Mutating a nanobody against a bacterial rhodanese domain-containing protein

The target was a rhodanese domain-containing protein from bacteria.

Target sequence: MSVSEQYAYYQHKLAWEMDAWDLFTARQAGENIVVVDGRNARAFQQEHIPGAINLPHRQLSAGTTRHLATDALYVCYCDGIGCNGSTHTALKLLALGFCVKELTGGLVWWKQEGYATNGDAGQSGQEMQCGCR

Starting nanobody, numbered sequentially along the chain: EVQLVESGGGVVQPGGSLRLSCVASRIKVSMYPMAWYRQTPGNQRDWLATIFPSGDTYYADSVKGRFTVSRDNAKNTVYLQMNSLRPEDTALYYCRDLLHMYWGQGTLVTVSS

Nothing here came from a binding experiment; every structure and outcome was a prediction.

1. The first variant changed F to Y at position 52 in CDR2, where the phenylalanine rested against the target's helical residues L94 and A95. As a result, predicted affinity was lost, and the starting design remained the current lead. The variant could not be placed reliably, but the added hydroxyl may have suited that nonpolar surface poorly.

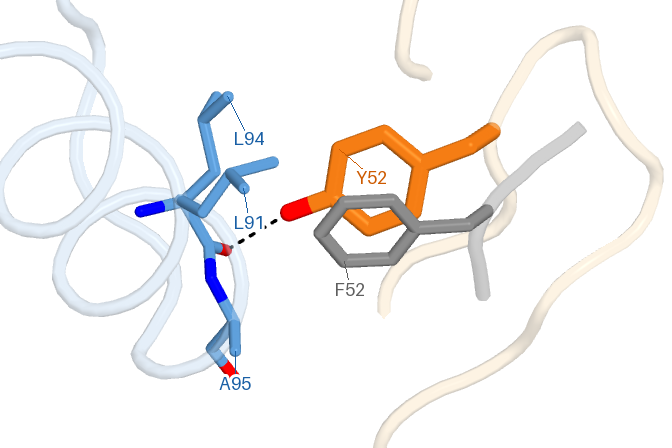
F to Y at position 52, with the old side chain in gray, the new one in orange and target residues L91, L94 and A95 in blue. These views use one predicted model apiece and draw its polar contacts as dashes; the text counts only contacts that most of the models share.

2. P to V at position 33 replaced a CDR1 proline that lay against target L94. With this mutation, the complex was predicted to form far more readily, and the variant became the current lead. Valine only grazed L94, but binder R45 and R96 gained hydrogen bonds to target T70 and G97, respectively, and binder M101 reached target A72, while binder Y32 eased off target H12. Removing the rigid proline may have let the nanobody settle better.

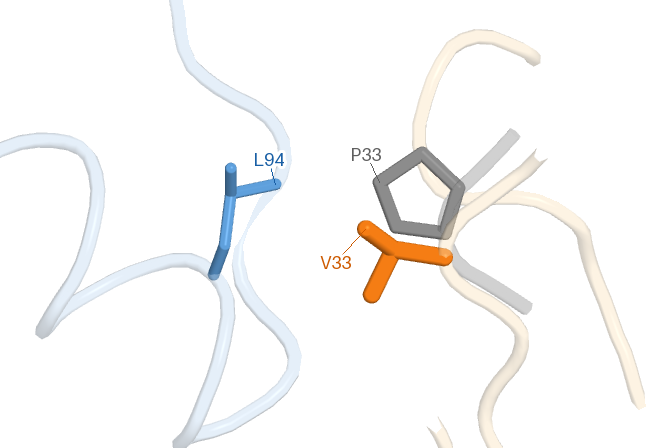
P to V at position 33, beside target L94.

3. T to I at position 50 altered a CDR2 threonine that sat against target A95 and hydrogen-bonded to its backbone. Once it was made, the binder was predicted to grip far more loosely than the current lead, so threonine stayed. No dependable pose emerged. Isoleucine is larger and has no hydroxyl, so a lost hydrogen bond and crowding were both plausible causes.

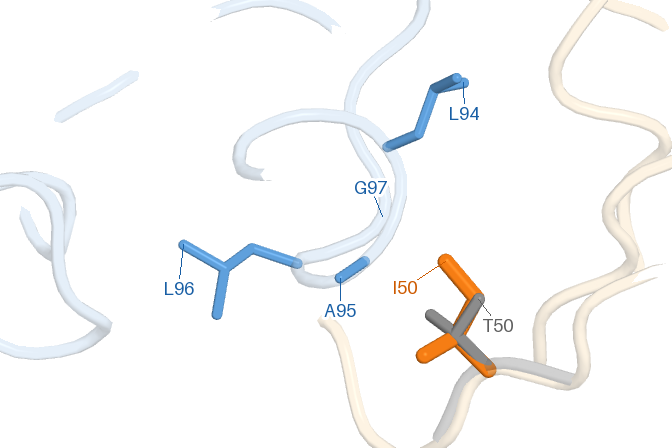
T to I at position 50, overlaid on the earlier design's pose, with target L94, A95, L96 and G97.

4. This variant paired T to I at position 50 with F to I at position 52, replacing the threonine bonded to target A95 and the ring against L94 and A95. Much predicted affinity was lost as a result, and neither mutation was kept. The binding geometry was uncertain. Since isoleucine at position 50 had been very costly alone, the pair revealed little about position 52.

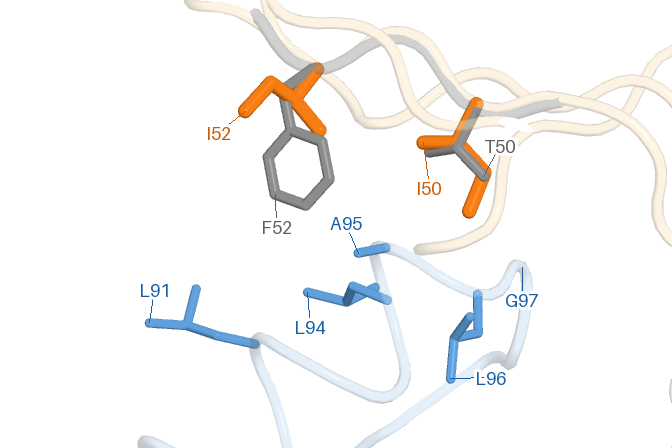
T to I at position 50 and F to I at position 52, overlaid on the earlier pose, with target L91 and L94 to G97.

5. L to K at position 98 changed a CDR3 leucine nestled against target L94, G97 and C99. With lysine there, the complex was expected to form far less readily, and leucine was retained. Although no trustworthy pose was found, the likely problem was putting a charge where a hydrocarbon side chain had been shielded from water.

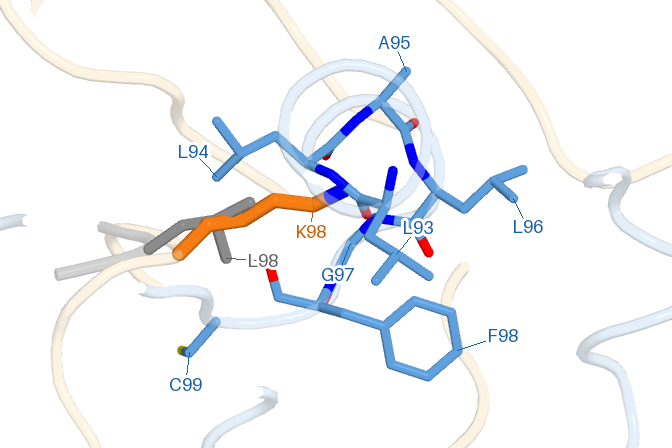
L to K at position 98, overlaid on the earlier pose, with target residues including L94, G97 and C99.

6. F to M at position 52 swapped the ring against target L94 and A95 for a flexible side chain. After the swap, the modelled grip was about as tight as that of the current lead, which stayed in place. Methionine only brushed target L91 and L94, while binder V33 made firmer contact with L94. The aromatic ring seemed dispensable.

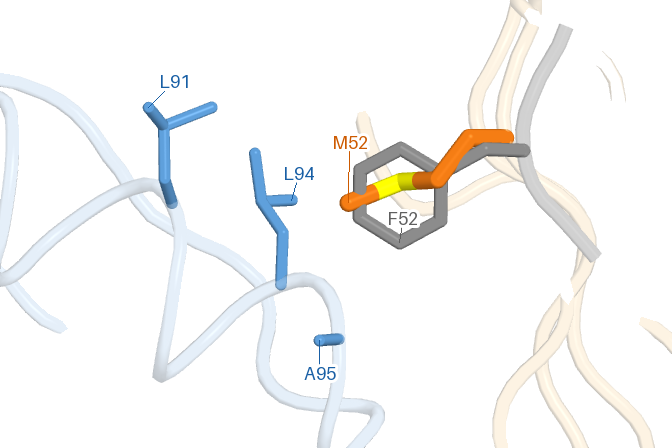
F to M at position 52, near target L91, L94 and A95.

7. Two CDR1 mutations came together: K to T at position 28, which had no lasting target contact, and Y to S at position 32, which skimmed target H12. Predicted affinity was gained as a result, and both entered the current lead. Neither new residue held a target contact, but binder L99 gained a backbone hydrogen bond to target W16 and contact with L94. Binder R96 lost its bond to target G97, and binder M101 left target A72. CDR3 may have shifted, though neither mutation could be credited alone.

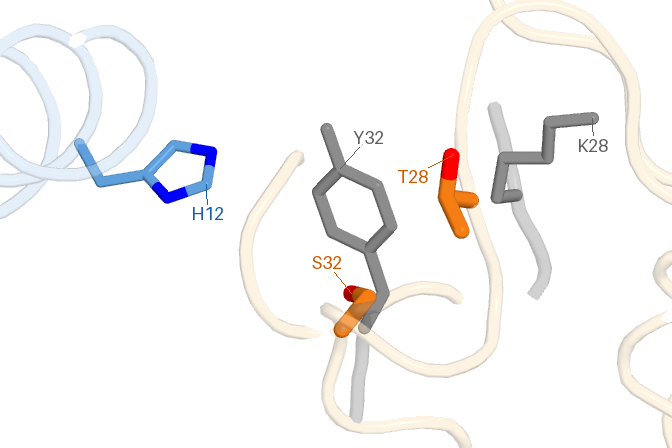
K to T at position 28 and Y to S at position 32, with target H12.

8. V to N at position 33 replaced the valine that lightly touched target L94. With asparagine, the complex was predicted to form much less readily, so valine stayed. The model gave no reliable arrangement, but a polar amide was probably a poor neighbour for the target's leucine.

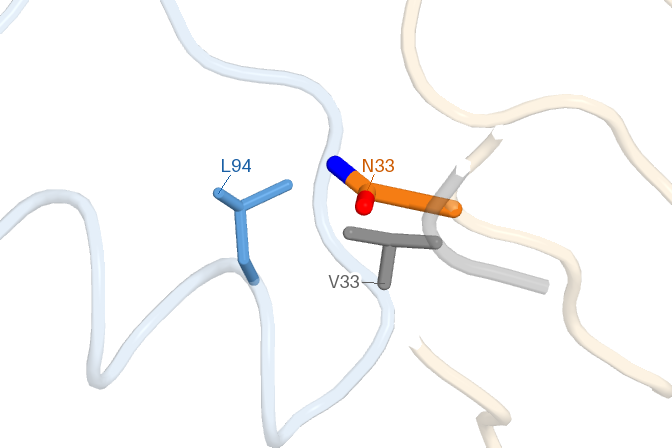
V to N at position 33, beside target L94.

9. Y to I at position 58 removed a CDR2 tyrosine that leaned on target A95. Once this was done, the computed grip was far looser than the current lead's, and the mutation was dropped. The new contacts could not be established. Perhaps the shorter, branched isoleucine could not cover the small alanine as a broad ring had.

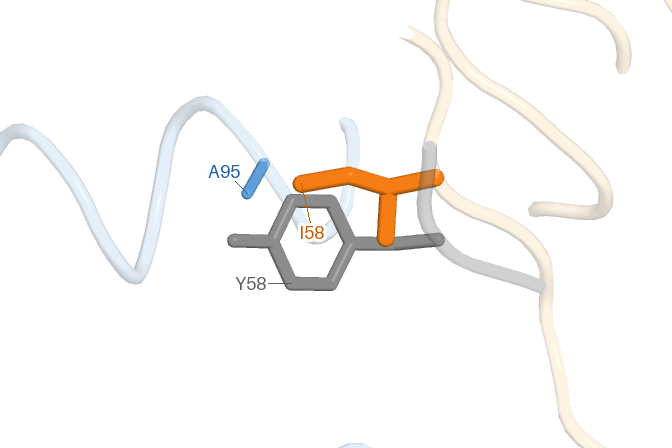
Y to I at position 58, beside target A95.

10. V to T at position 33 exchanged a methyl for a hydroxyl on the valine at the edge of target L94. The result was a large loss of predicted affinity, and valine was kept. Threonine actually made fuller contact with L94, so contact alone did not explain the loss. As the two residues are nearly the same shape, polarity was the likelier cause, consistent with the asparagine variant.

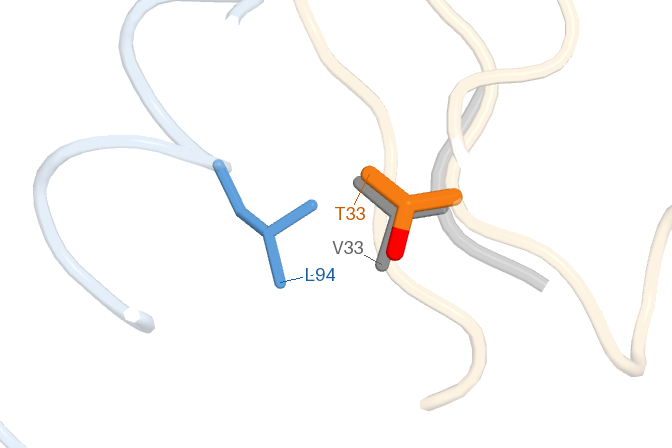
V to T at position 33, beside target L94.

11. L to P at position 98 changed the CDR3 leucine, which in the current lead touched target L94 and G97. With proline, the complex was expected to form far less readily, and the variant was set aside. Proline met target L94 and C99, and binder M101 regained target A72, but binder L99 lost its backbone hydrogen bond to target W16. Proline's constrained backbone may have pulled its neighbour out of position.

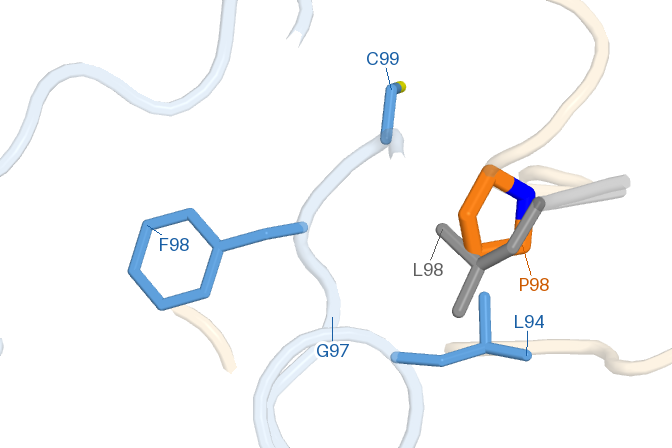
L to P at position 98, with target L94, G97, F98 and C99.

12. This variant combined V to T at position 33, beside target L94, with T to Q at position 50, where threonine bonded to the backbone of target A95. With both made, the binder was predicted to hold on far more loosely than the current lead, and neither was adopted. Its placement was unresolved. Threonine at position 33 had already been damaging alone, so glutamine's share was unknown.

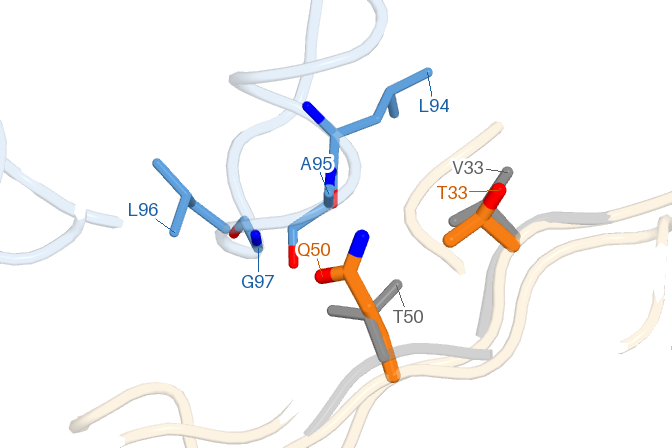
V to T at position 33 and T to Q at position 50, overlaid on the earlier pose, with target L94 to G97.

13. F to M at position 52 was tried again, now alongside binder T28 and S32, with the phenylalanine still against target L94 and A95. This time the mutation brought a gain in predicted affinity and joined the current lead. Methionine made only glancing contact with A95, but binder R96 recovered its hydrogen bond to the backbone of target G97. A flexible side chain may have allowed better seating, a benefit that apparently depended on the CDR1 mutations.

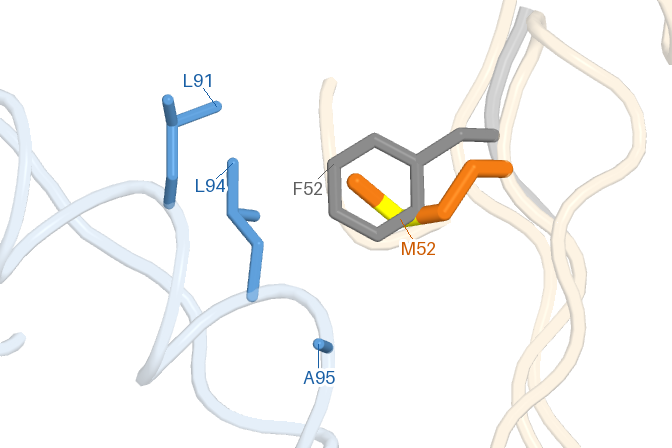
F to M at position 52, with target L91, L94 and A95.

14. S to D at position 54 added a negative charge at a CDR2 site with no persistent target contact. The complex was predicted to form about as readily, and the mutation was not carried forward. Aspartate also stayed clear of the target, which probably explained the tolerance, although binder Q44 lost a hydrogen bond to target T70.

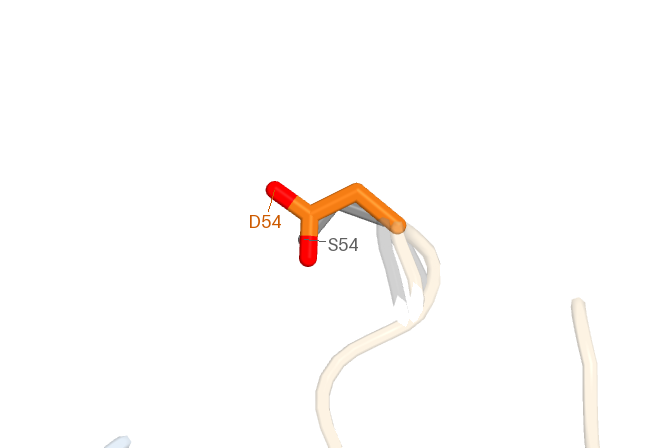
S to D at position 54, with no target residue near enough to draw.

15. H to N at position 100 changed a CDR3 residue that did not consistently touch the target. Once it was made, the modelled grip roughly matched the current lead's, and histidine stayed. Asparagine found no regular partner either, suggesting that this side chain mattered little despite lying between contacting residues.

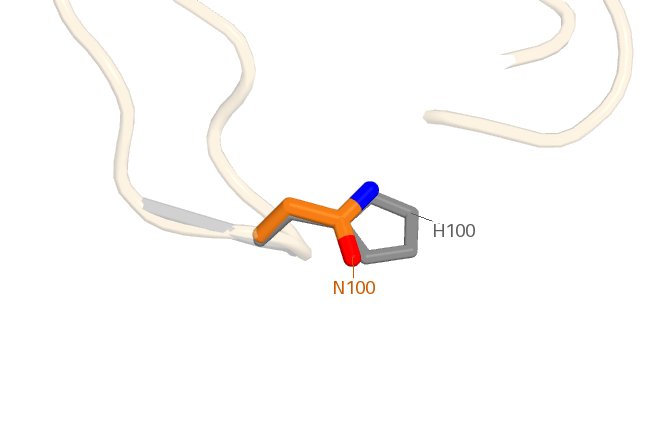
H to N at position 100, with no target residue in drawing range.

16. T to L at position 50 came with L to K at position 99. The threonine had bonded to target A95, while the CDR3 leucine lay against target W16 and L94 and bonded to W16 through its backbone. Together the mutations cost a great deal of predicted affinity, and both were discarded. No clear pose was obtained. Either losing the hydroxyl or adding a charge at a hydrophobic patch could have been responsible.

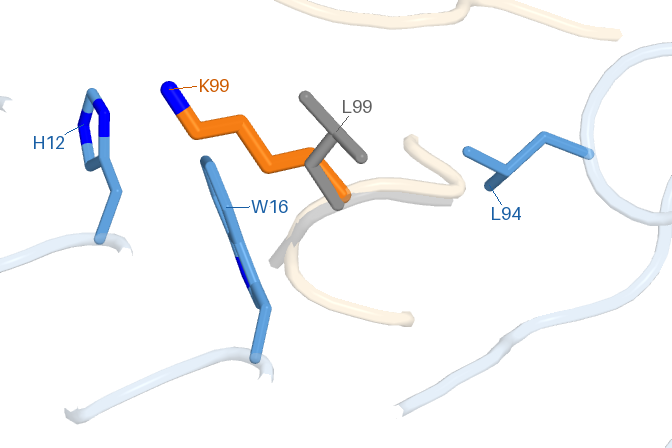
L to K at position 99, overlaid on the earlier pose, with target H12, W16 and L94.

17. L to R at position 99 replaced only the leucine that bridged target W16 and L94. With arginine, the complex was computed to form far less readily, so leucine remained. Arginine still touched W16 and hydrogen-bonded to target H12, but the L94 contact and the backbone bond to W16 were gone. Binder M101 picked up target D71 and A72, while binder Q44 lost a bond to target T70. The new contacts apparently could not replace leucine's hydrophobic fit.

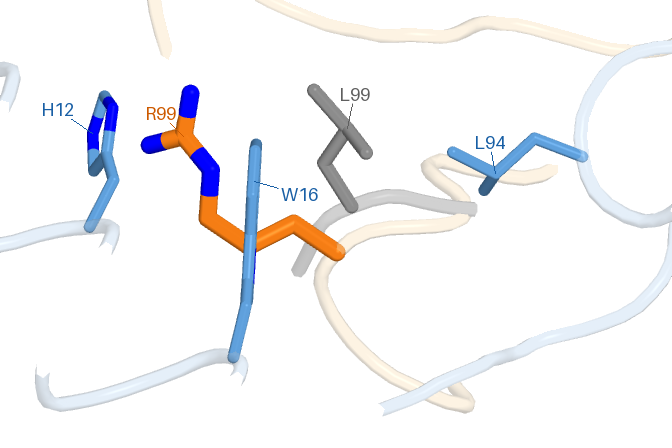
L to R at position 99, with target H12, W16 and L94.

18. R to H at position 96 shortened a CDR3 residue that hydrogen-bonded to the backbones of target T70 and G97. After this mutation, the predicted grip was far looser than the current lead's, and arginine was retained. Histidine rested on target C99 without making those bonds, and binder Q44 lost a bond to T70. Histidine probably lacked the reach to link the two target loops.

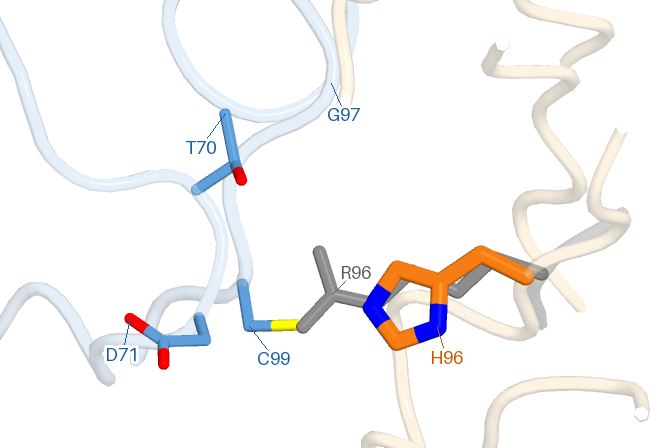
R to H at position 96, with target T70, D71, G97 and C99.

The best design overall was variant 13, which carried K to T at position 28, Y to S at position 32, P to V at position 33 and F to M at position 52. It was predicted to bind far better than the starting nanobody, with a confidently modelled interface.

Final sequence: EVQLVESGGGVVQPGGSLRLSCVASRITVSMSVMAWYRQTPGNQRDWLATIMPSGDTYYADSVKGRFTVSRDNAKNTVYLQMNSLRPEDTALYYCRDLLHMYWGQGTLVTVSS

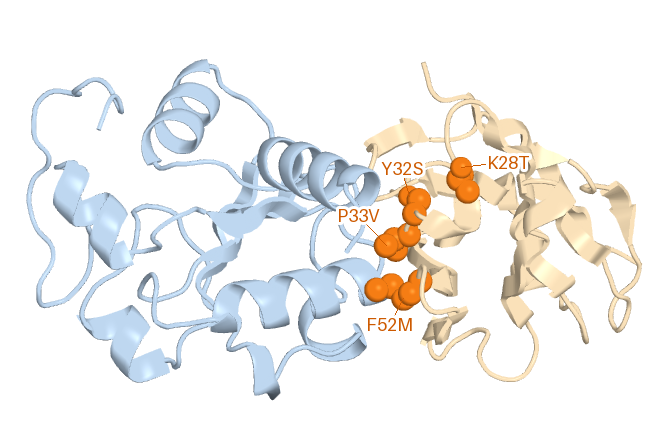
The whole final complex, with the target in pale blue, the binder in pale orange and side chains that differ from the start as orange spheres.

Against this target, the predictions favored nonpolar cover over the helix end and loop from L94 to C99, secured by hydrogen bonds to the target's backbone. In CDR3, that meant leucine at position 98 against target L94, G97 and F98, leucine at 99 across target W16 and L94, and a long hydrogen-bond donor, arginine, at 96 reaching target T70 and G97. In CDR2, they favored a small hydroxyl-bearing threonine at 50 and an aromatic tyrosine at 58, both at target A95. Binder Y37 and W47 around target G97, binder Q44 and R45 at target T70, and binder M101 against target L73 and C99 completed the interface, though none of these was mutated.

The predicted gains came from the margins of that interface: nonpolar valine at binder position 33, the pair T28 and S32, and, once that pair was present, flexible methionine at 52. Positions 54 and 100 tolerated the mutations tried. The predictions disfavored polar residues at 33, isoleucine at 50 or 58, tyrosine at 52, histidine at 96, proline at 98, and positive charge at 98 or 99.